Interviewer: What is the target?

Designer: A DUF5675 domain-containing protein from Cyclobacteriaceae, possibly just one domain of it. The binding site spans a helix, nearby loops and several strands.

Interviewer: The target sequence is: MKLLLLRRYGKKETRGILYRDNRPLCRTLEPPAAKLAQLPCLPEGEYLLQLAYRDSKGWYLMLHCPGRAIKGRIFPLFQGQHFRNLCISPVTAYRENGRFSKLAFLQLMDKIEAWTAEGEEISIEIRSLQTQTIPKPWSSQKVLSA

The starting minibinder, 76 residues long, is: GEEIDIENFSDDEFEDFLIRLMRRYGLSVSDYSSESLEDFYDFAKRRAKGGKLSEEDLAAFLRYIRESKDSFSLRQ

Structure prediction before any mutation:
């Protein structure tokens, strides 16, 4: 199965929506648009989405692309924390600092666990809402009104 | 259940409380939408202004939302 993350880069934060089959699963927050010193957002493209475990975090979702060293993650945004680079945080609302990221993450984890248990291989395509999105020649309109 | 003064909770304190509440009462986060959780937050904050709430009262309302096809599904 293939999920779609549509994001909109902003100065204070990058807001997004994660979809399955054109149905929204959750809202997301990511770091603000890049400043010179950092790569804040995981680059646009297609990634494999897998359950992962670390002693310090417990279970989380890892995003990786075969043949590339770059890795991202889906993980909650915690109290008083700054955005973490290459991290996508589910939220119930975009409000200042995002609300309720832990709950939204748990909701998403439950879905991913269920789909994985059914034998689904899960990928995610990450795209931005931009006027320069390359149009499909025969079936799509430019993403100008999203 | 214990009476909880949620009126003065920060958003993060309320979230941690809600996760503990759901676990204690066997409620699954997957039974709720983002919209229903946001509406529950607003409801709980408004009810807290009218008096103290118990954990059992809040759990009962979460069960009501789930079982009635939640009032928040009706907005769709």
């Amino acid at each position: 199965m293939k999920l779609l993350l549509l994001r909109r880069y902003g100065k204070k934060e990058t807001r997004g929506i994660l979809y399955r089959d054109n149905r929204p699963l959750c809202r997301t927050l990511e770091p603000p648009a890049a400043k010179l010193a950092q790569l804040p957002c995981l680059p646009e493209g297609e990634y494999l989405l897998q359950l992962a475990y670390r002693d310090s975090k417990g279970w989380y979702l890892m995003l990786h692309c075969p043949g590339r060293a770059i890795k991202g993650r889906i993980f909650p945004l915690f109290q008083g924390q700054h955005f973490r680079n290459l991290c996508i945080s589910p939220v119930t609302a975009y409000r200042e600092n995002g609300r309720f990221s832990k709950l939204a993450f748990l909701q998403l984890m439950d879905k991913i666990e269920a789909w994985t248990a059914e034998g689904e291989e899960i990928s995610i395509e990450i795209r931005s809402l931009q006027t320069q999105t390359i149009p499909k020649p025969w079936s799509s309109q430019k993403v100008l009104s999203a | 259940g214990e009476e909880i003064d949620i009126e003065n909770f920060s958003d993060d304190e309320f979230e941690d409380f809600l996760i503990r509440l759901m676990r204690r009462y066997g409620l699954s986060v997957s039974d709720y939408s983002s919209e229903s959780l946001e509406d529950f937050y607003d409801f709980a904050k408004r009810r807290a202004k009218g008096g103290k709430l118990s954990e059992e009262d809040l759990a009962a309302f979460l069960r009501y939302i789930r079982e009635s096809k939640d009032s928040f599904s009706l907005r769709q």

How do they meet?

Designer: Two binder helices and their connecting loop lie against the target's Arg99 and Phe100 and the helix that follows. All structures and binding effects here are computed, not measured. Each round mutates the parent sequence, meaning the best binder so far.

Interviewer: Say whether E15V+V29Y+R46E raises binding.

Designer: It doesn't; predicted binding falls sharply, and no reliable pose emerges. Binder Glu15 hydrogen-bonds to the backbone of target Ser101, Lys102 and Leu103, which valine's side chain cannot do. That may be the cost, though Val29, against target Leu106 and Gln107, also changes, as does the noncontacting Arg46.

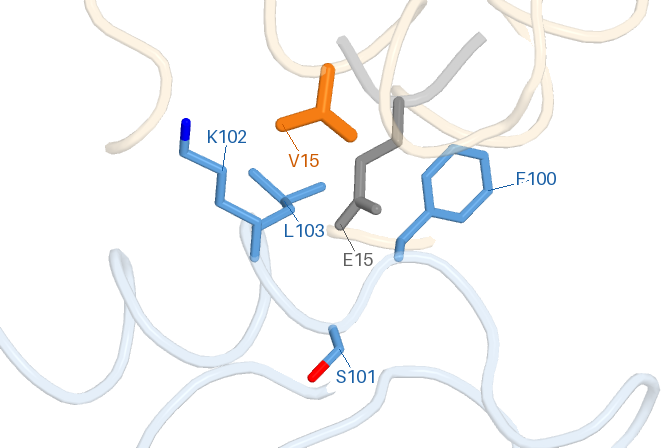
E15V beside target Phe100 through Leu103, with the old side chain gray, the new one orange and target residues blue. Here and below, any dashes link polar atoms that lie close in one sampled model; the text follows the consensus of the predictions, so the two can differ.

Interviewer: Would F14D+S28R+E38L tighten or loosen the grip on the target?

Designer: Loosen it greatly, the prediction says, leaving the placement uncertain. Binder Phe14 rests on target Phe100, and Glu38 pairs with target Arg99. Aspartate removes the ring and leucine the charge, so either could hurt. Binder Ser28 only grazes target Asp110.

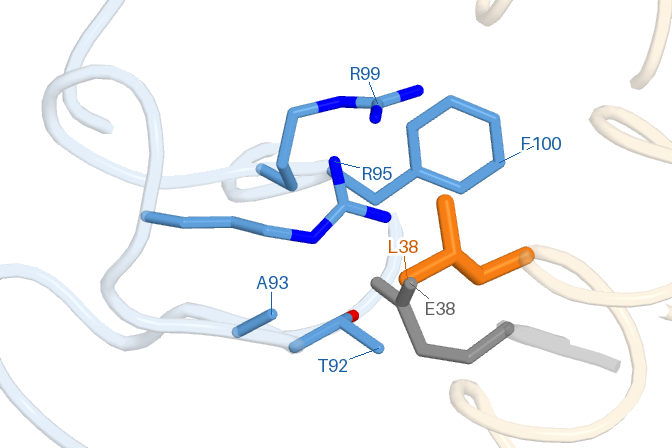
E38L near target Thr92, Arg95, Arg99 and Phe100.

Interviewer: Please excuse the basic question, but what does V29Y+S30N+R75S do to affinity?

Designer: Raises it, as modelled, so this becomes the parent sequence. In the binder's loop, Tyr29 keeps valine's contacts and also reaches target Leu103. Asn30 trades serine's contact with target Asp110 for hydrogen bonds to Lys111 and the Gln107 backbone. Both plausibly help, although binder Glu38 loses its hydrogen bond to target Thr92. Position 75 stays clear of the target.

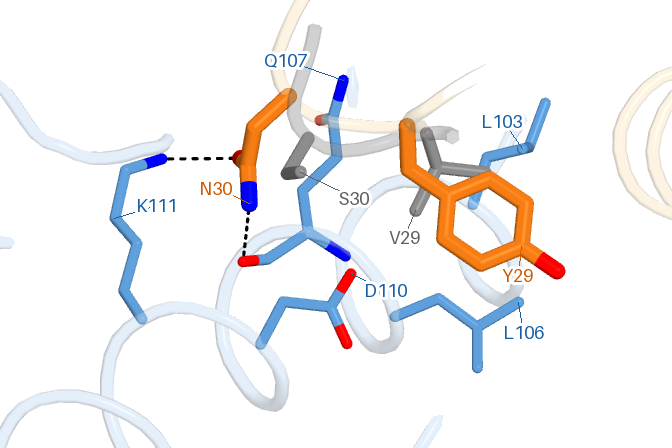
V29Y+S30N beside target Leu103, Leu106, Gln107 and Lys111.

Interviewer: Could E15I+D16Q+L18W+N30S weaken the interaction?

Designer: Yes, it likely weakens it severely, and the pose becomes doubtful. The binder gives up the Glu15 and Asn30 side chains, both hydrogen bonders, and Asp16's salt bridge to target Lys102. Tryptophan may also crowd target Leu103, where Leu18 sits. I can't separate those effects.

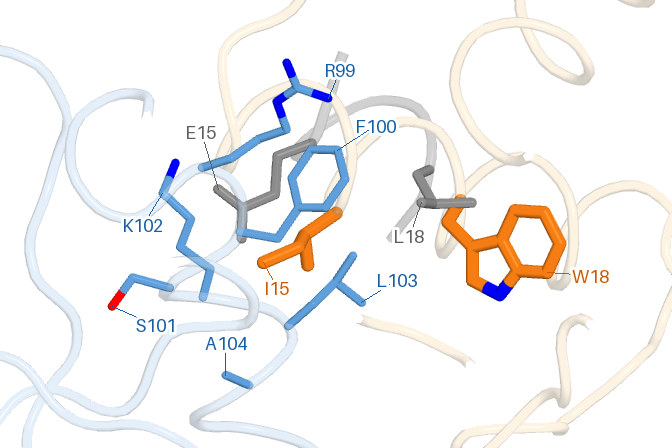
E15I+L18W overlaid on the parent's pose, near target Phe100 through Leu103.

Interviewer: Could you give me your best estimate of whether N30S+S34E+R66A strengthens, weakens or preserves binding?

Designer: Weakens it greatly, by this estimate. Binder Ser30 merely brushes target Gln107 and Asp110, without asparagine's hydrogen bonds. Glu34 gains a salt bridge to target Arg27 but loses serine's bond to the Thr92 backbone. Position 66 makes no lasting contact. A new salt bridge is no guarantee of a better design.

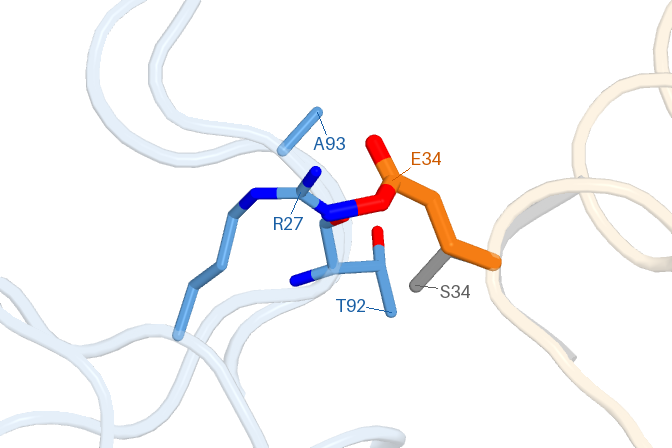
S34E beside target Arg27, Thr92 and Ala93.

Interviewer: Is D12E+E15R+R23K something I'd regret ordering, binding-wise?

Designer: Probably; predicted binding gets much worse, with no trustworthy pose. Binder Glu15 sits at the start of the target helix, where exposed backbone NH groups suit a negative charge, and arginine reverses that charge. Lengthening binder Asp12 might also disturb its contacts with target Gln79 and Lys102, whereas Arg23 hardly reaches the target.

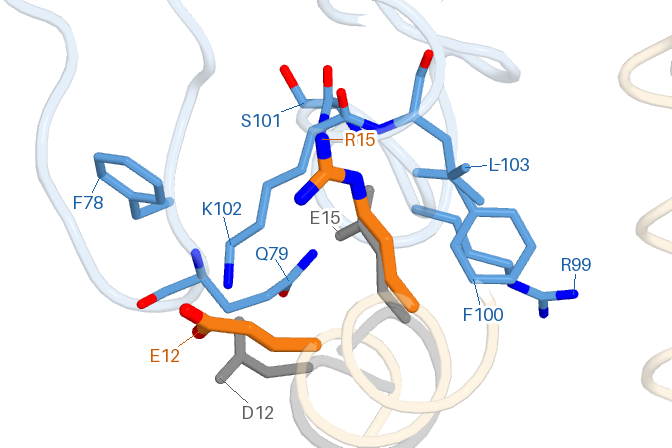
D12E+E15R overlaid on the parent's pose, near target Gln79 and Phe100 through Leu103.

Interviewer: Say whether D16W+E38Q+Y41W raises binding.

Designer: It doesn't; the computed drop is large and the placement unreliable. Neutralizing binder Asp16 and Glu38 removes the charges that pair with target Lys102 and Arg99. Tryptophan may also fit poorly where binder Tyr41 meets target Arg99 and Phe100.

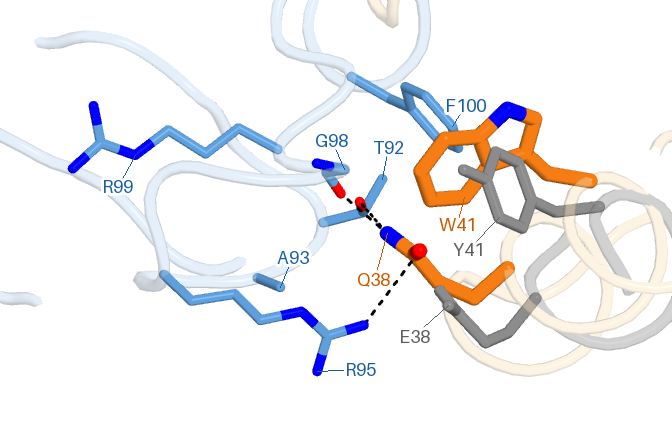
E38Q+Y41W near target Arg95, Arg99 and Phe100.

Interviewer: Would F14G+Y29V+Y32K tighten or loosen the grip?

Designer: Loosen it, in the model, and the binder shifts. Its Gly14 and Val29 lose the contacts the aromatic rings make with target Phe100 and the helix. The backbone hydrogen bond from binder position 32 moves from target Gln107 to Lys111. Binder Leu18 and Met22 find new packing, apparently too little to compensate.

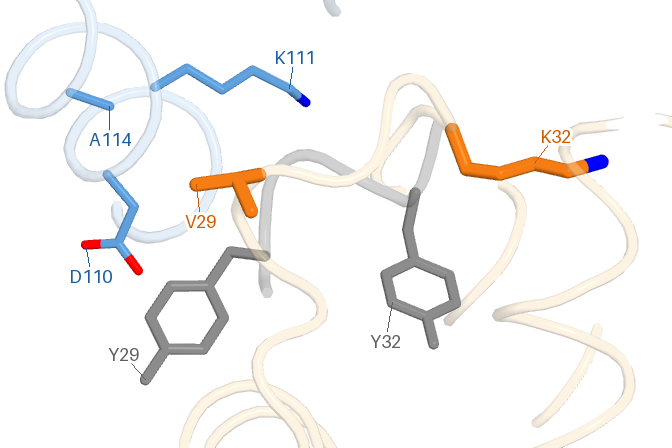
Y29V+Y32K near target Asp110, Lys111 and Ala114, with the parent overlaid on the new pose.

Interviewer: What does Y29I+N30S+S34G do to affinity?

Designer: Reduces it steeply, by prediction. Binder Ile29 touches the same residues as tyrosine, but Ser30 lets go of target Gln107 and Lys111, and Gly34 loses the hydrogen bond to target Thr92. Those polar losses are the likelier explanation, and glycine may also destabilize the binder's second helix.

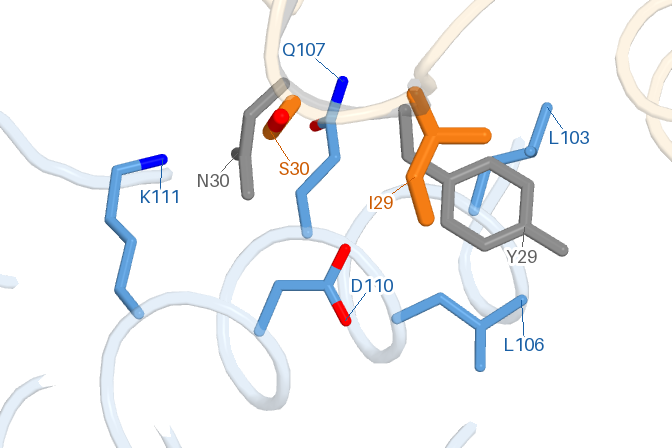
Y29I+N30S beside target Leu103, Leu106, Gln107 and Lys111.

Interviewer: Could D12K+E15D+I19V+E38S weaken the interaction?

Designer: Yes, it likely weakens it badly, with no convincing pose. Binder Asp15 keeps the charge but may be too short to reach the target backbone. Val19 offers less surface to target Leu103 and Leu106, while the mutations at 12 and 38 remove acidic partners for target Lys102 and Arg99.

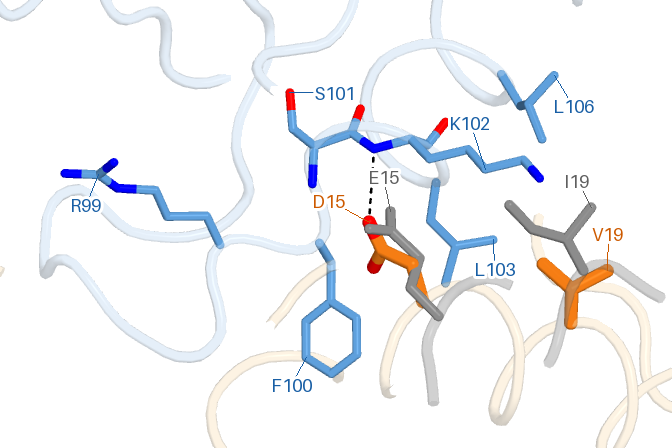
E15D+I19V near target Ser101, Lys102, Leu103 and Leu106.

Interviewer: What's your best estimate for D11Y+N30Y+E38Q: does it strengthen, weaken or preserve binding?

Designer: Weakens it greatly, by this estimate, and the placement is unresolved. Binder Asp11 and Glu38 both form salt bridges with target Arg99, and both charges disappear. Tyrosine at 30 may also be too bulky to reproduce asparagine's hydrogen bonds.

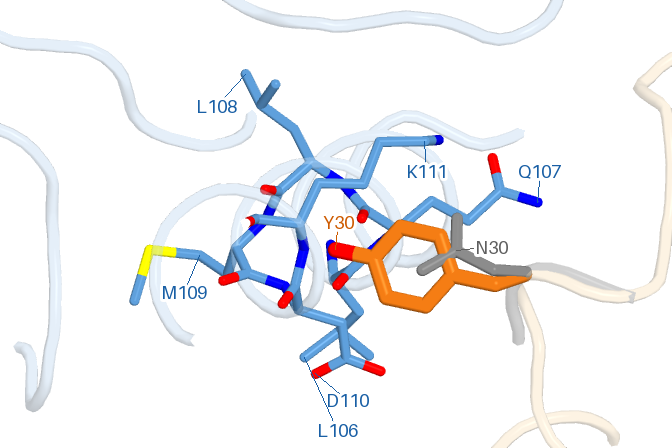
N30Y overlaid on the parent's pose, near target Gln107, Asp110 and Lys111.

Interviewer: Would I regret ordering D11Y+Y41L+Q76L?

Designer: No, it improves predicted binding and becomes the parent sequence. Binder Tyr11 exchanges a salt bridge for packing against target Gln79, Arg99 and Phe100, plus a hydrogen bond to the Phe100 backbone. So tyrosine is tolerated there, at least with Asn30 and Glu38 intact. Binder Leu41 keeps Phe100 but releases Arg99. At the binder's tail, previously free position 76 settles onto a patch including target Leu6, Ile17 and Leu129. The credit can't be divided.

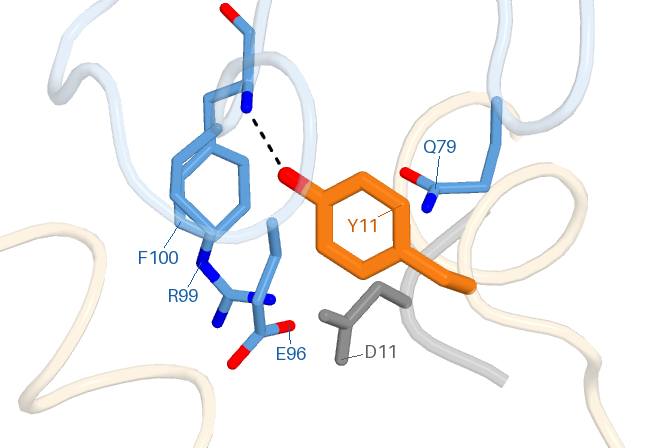
D11Y beside target Gln79, Arg99 and Phe100.

Interviewer: Say whether S33T+S34P+K69A+L76Q raises binding.

Designer: It does, in the prediction, making this the parent sequence. The contacts don't explain why: binder Pro34 still leans on target Thr92 but loses the hydrogen bond, Gln76 abandons leucine's patch, and positions 33 and 69 touch nothing consistently. Proline might stiffen the start of the second helix. The Leu76 contacts appear dispensable.

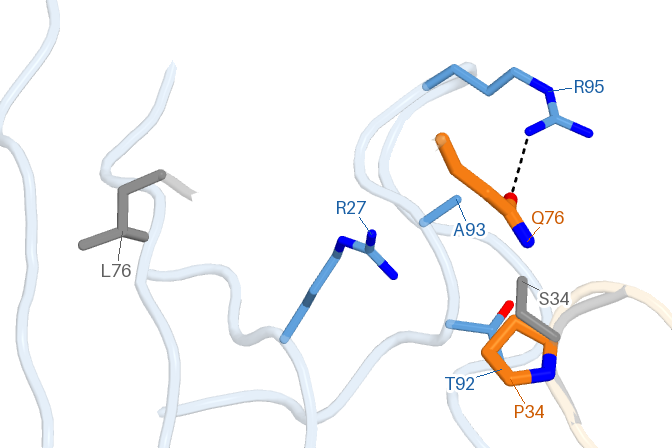
S34P+L76Q near target Arg27, Thr92 and Arg95, with the parent overlaid on the new pose.

Interviewer: Would E15L+Y29I+S75A tighten or loosen the grip?

Designer: Loosen it drastically, as computed, leaving no dependable pose. Leucine is roughly the size of binder Glu15 but cannot accept hydrogen bonds from the target backbone. Binder Tyr29 also loses its ring against the target helix, while Ser75 only skims target Arg27.

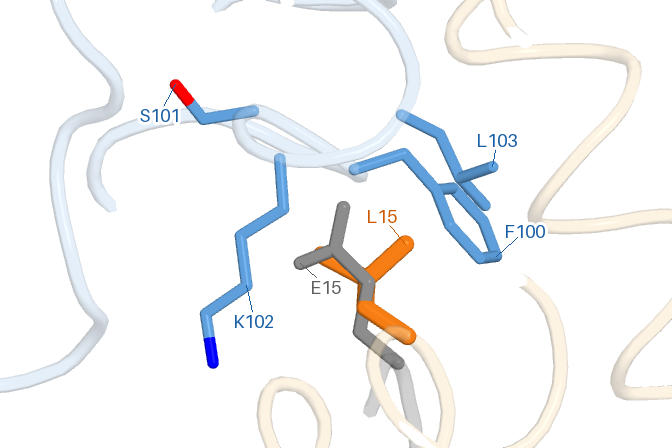
E15L overlaid on the parent's pose, beside target Phe100 through Leu103.

Interviewer: And what does Y11Q+Y29L+N30Q+L41V do to affinity?

Designer: Reduces it substantially, the model suggests. Binder Gln11 hydrogen-bonds to target Gln79 but loses Arg99 and Phe100. Gln30 leaves target Gln107 for Pro24 and Leu25. Leu29 and Val41 still make contacts, but binder Leu37 comes off target Leu103. New contacts in the tail apparently don't offset the thinner central interface.

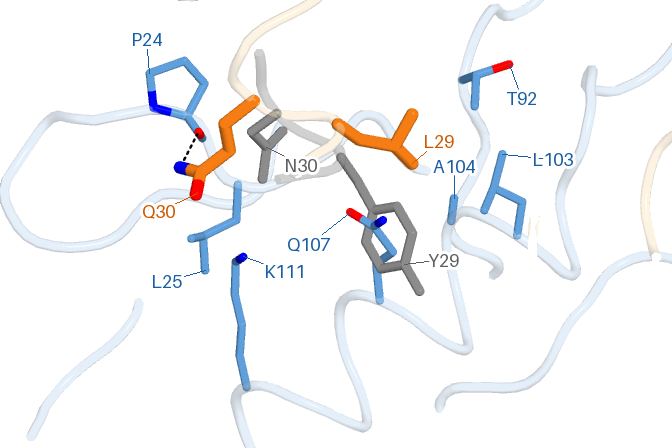
Y29L+N30Q near target Pro24, Leu25, Leu103 and Gln107, with the parent overlaid on the new pose.

Interviewer: Could L18F+E38R+Q76Y weaken the interaction?

Designer: Yes, it likely weakens it a great deal. Binder Glu38 pairs with target Arg95 and Arg99, whereas arginine brings a positive charge close to Arg95, probably causing repulsion. The pose shifts, and binder Tyr11 loses its hydrogen bond to target Phe100. Binder Phe18 still meets target Leu103, and Tyr76 makes no stable contact.

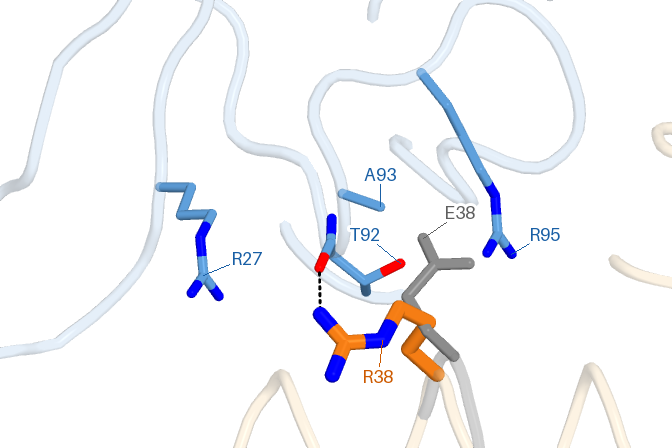
E38R near target Thr92, Ala93 and Arg95, with the parent overlaid on the new pose.

Interviewer: Which design comes out best overall?

Designer: The one from round thirteen, predicted to bind far better than the start, with a confidently modelled interface. It carries D11Y+V29Y+S30N+S33T+S34P+Y41L+K69A+R75S, with position 76 back to glutamine.

Its sequence is: GEEIDIENFSYDEFEDFLIRLMRRYGLSYNDYTPESLEDFLDFAKRRAKGGKLSEEDLAAFLRYIRESADSFSLSQ

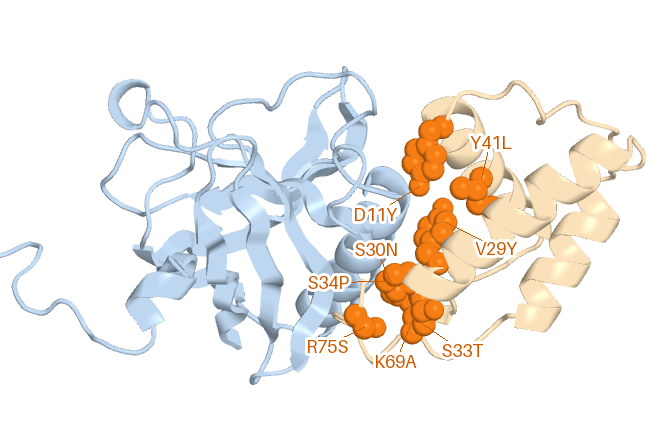
The final complex, with the target pale blue, the binder pale orange and side chains that differ from the start as orange spheres.

Interviewer: So what does this target want from a binder?

Designer: The predictions favor acidic residues in specific places: binder Glu15 against the backbone at the start of the target helix, Glu38 between target Arg95 and Arg99, and Asp16 beside target Lys102. Every variant replacing Glu15 or Glu38 fares far worse, although always alongside other mutations.

They also favor hydrophobic cover for target Phe100, Leu103 and Leu106, supplied by binder Tyr11, Leu18, Ile19, Met22, Tyr29, Leu37 and Leu41. Target Gln107 is held by backbone hydrogen bonds from binder Tyr29 and Tyr32, and by Asn30. Binder Pro34 fits against target Thr92, while contacts from the last tail residue look optional.

On these predictions, avoid neutral, positive or shorter side chains at binder positions 15 and 38, and be wary of replacing Asn30 or shrinking the tyrosines at 11 and 29.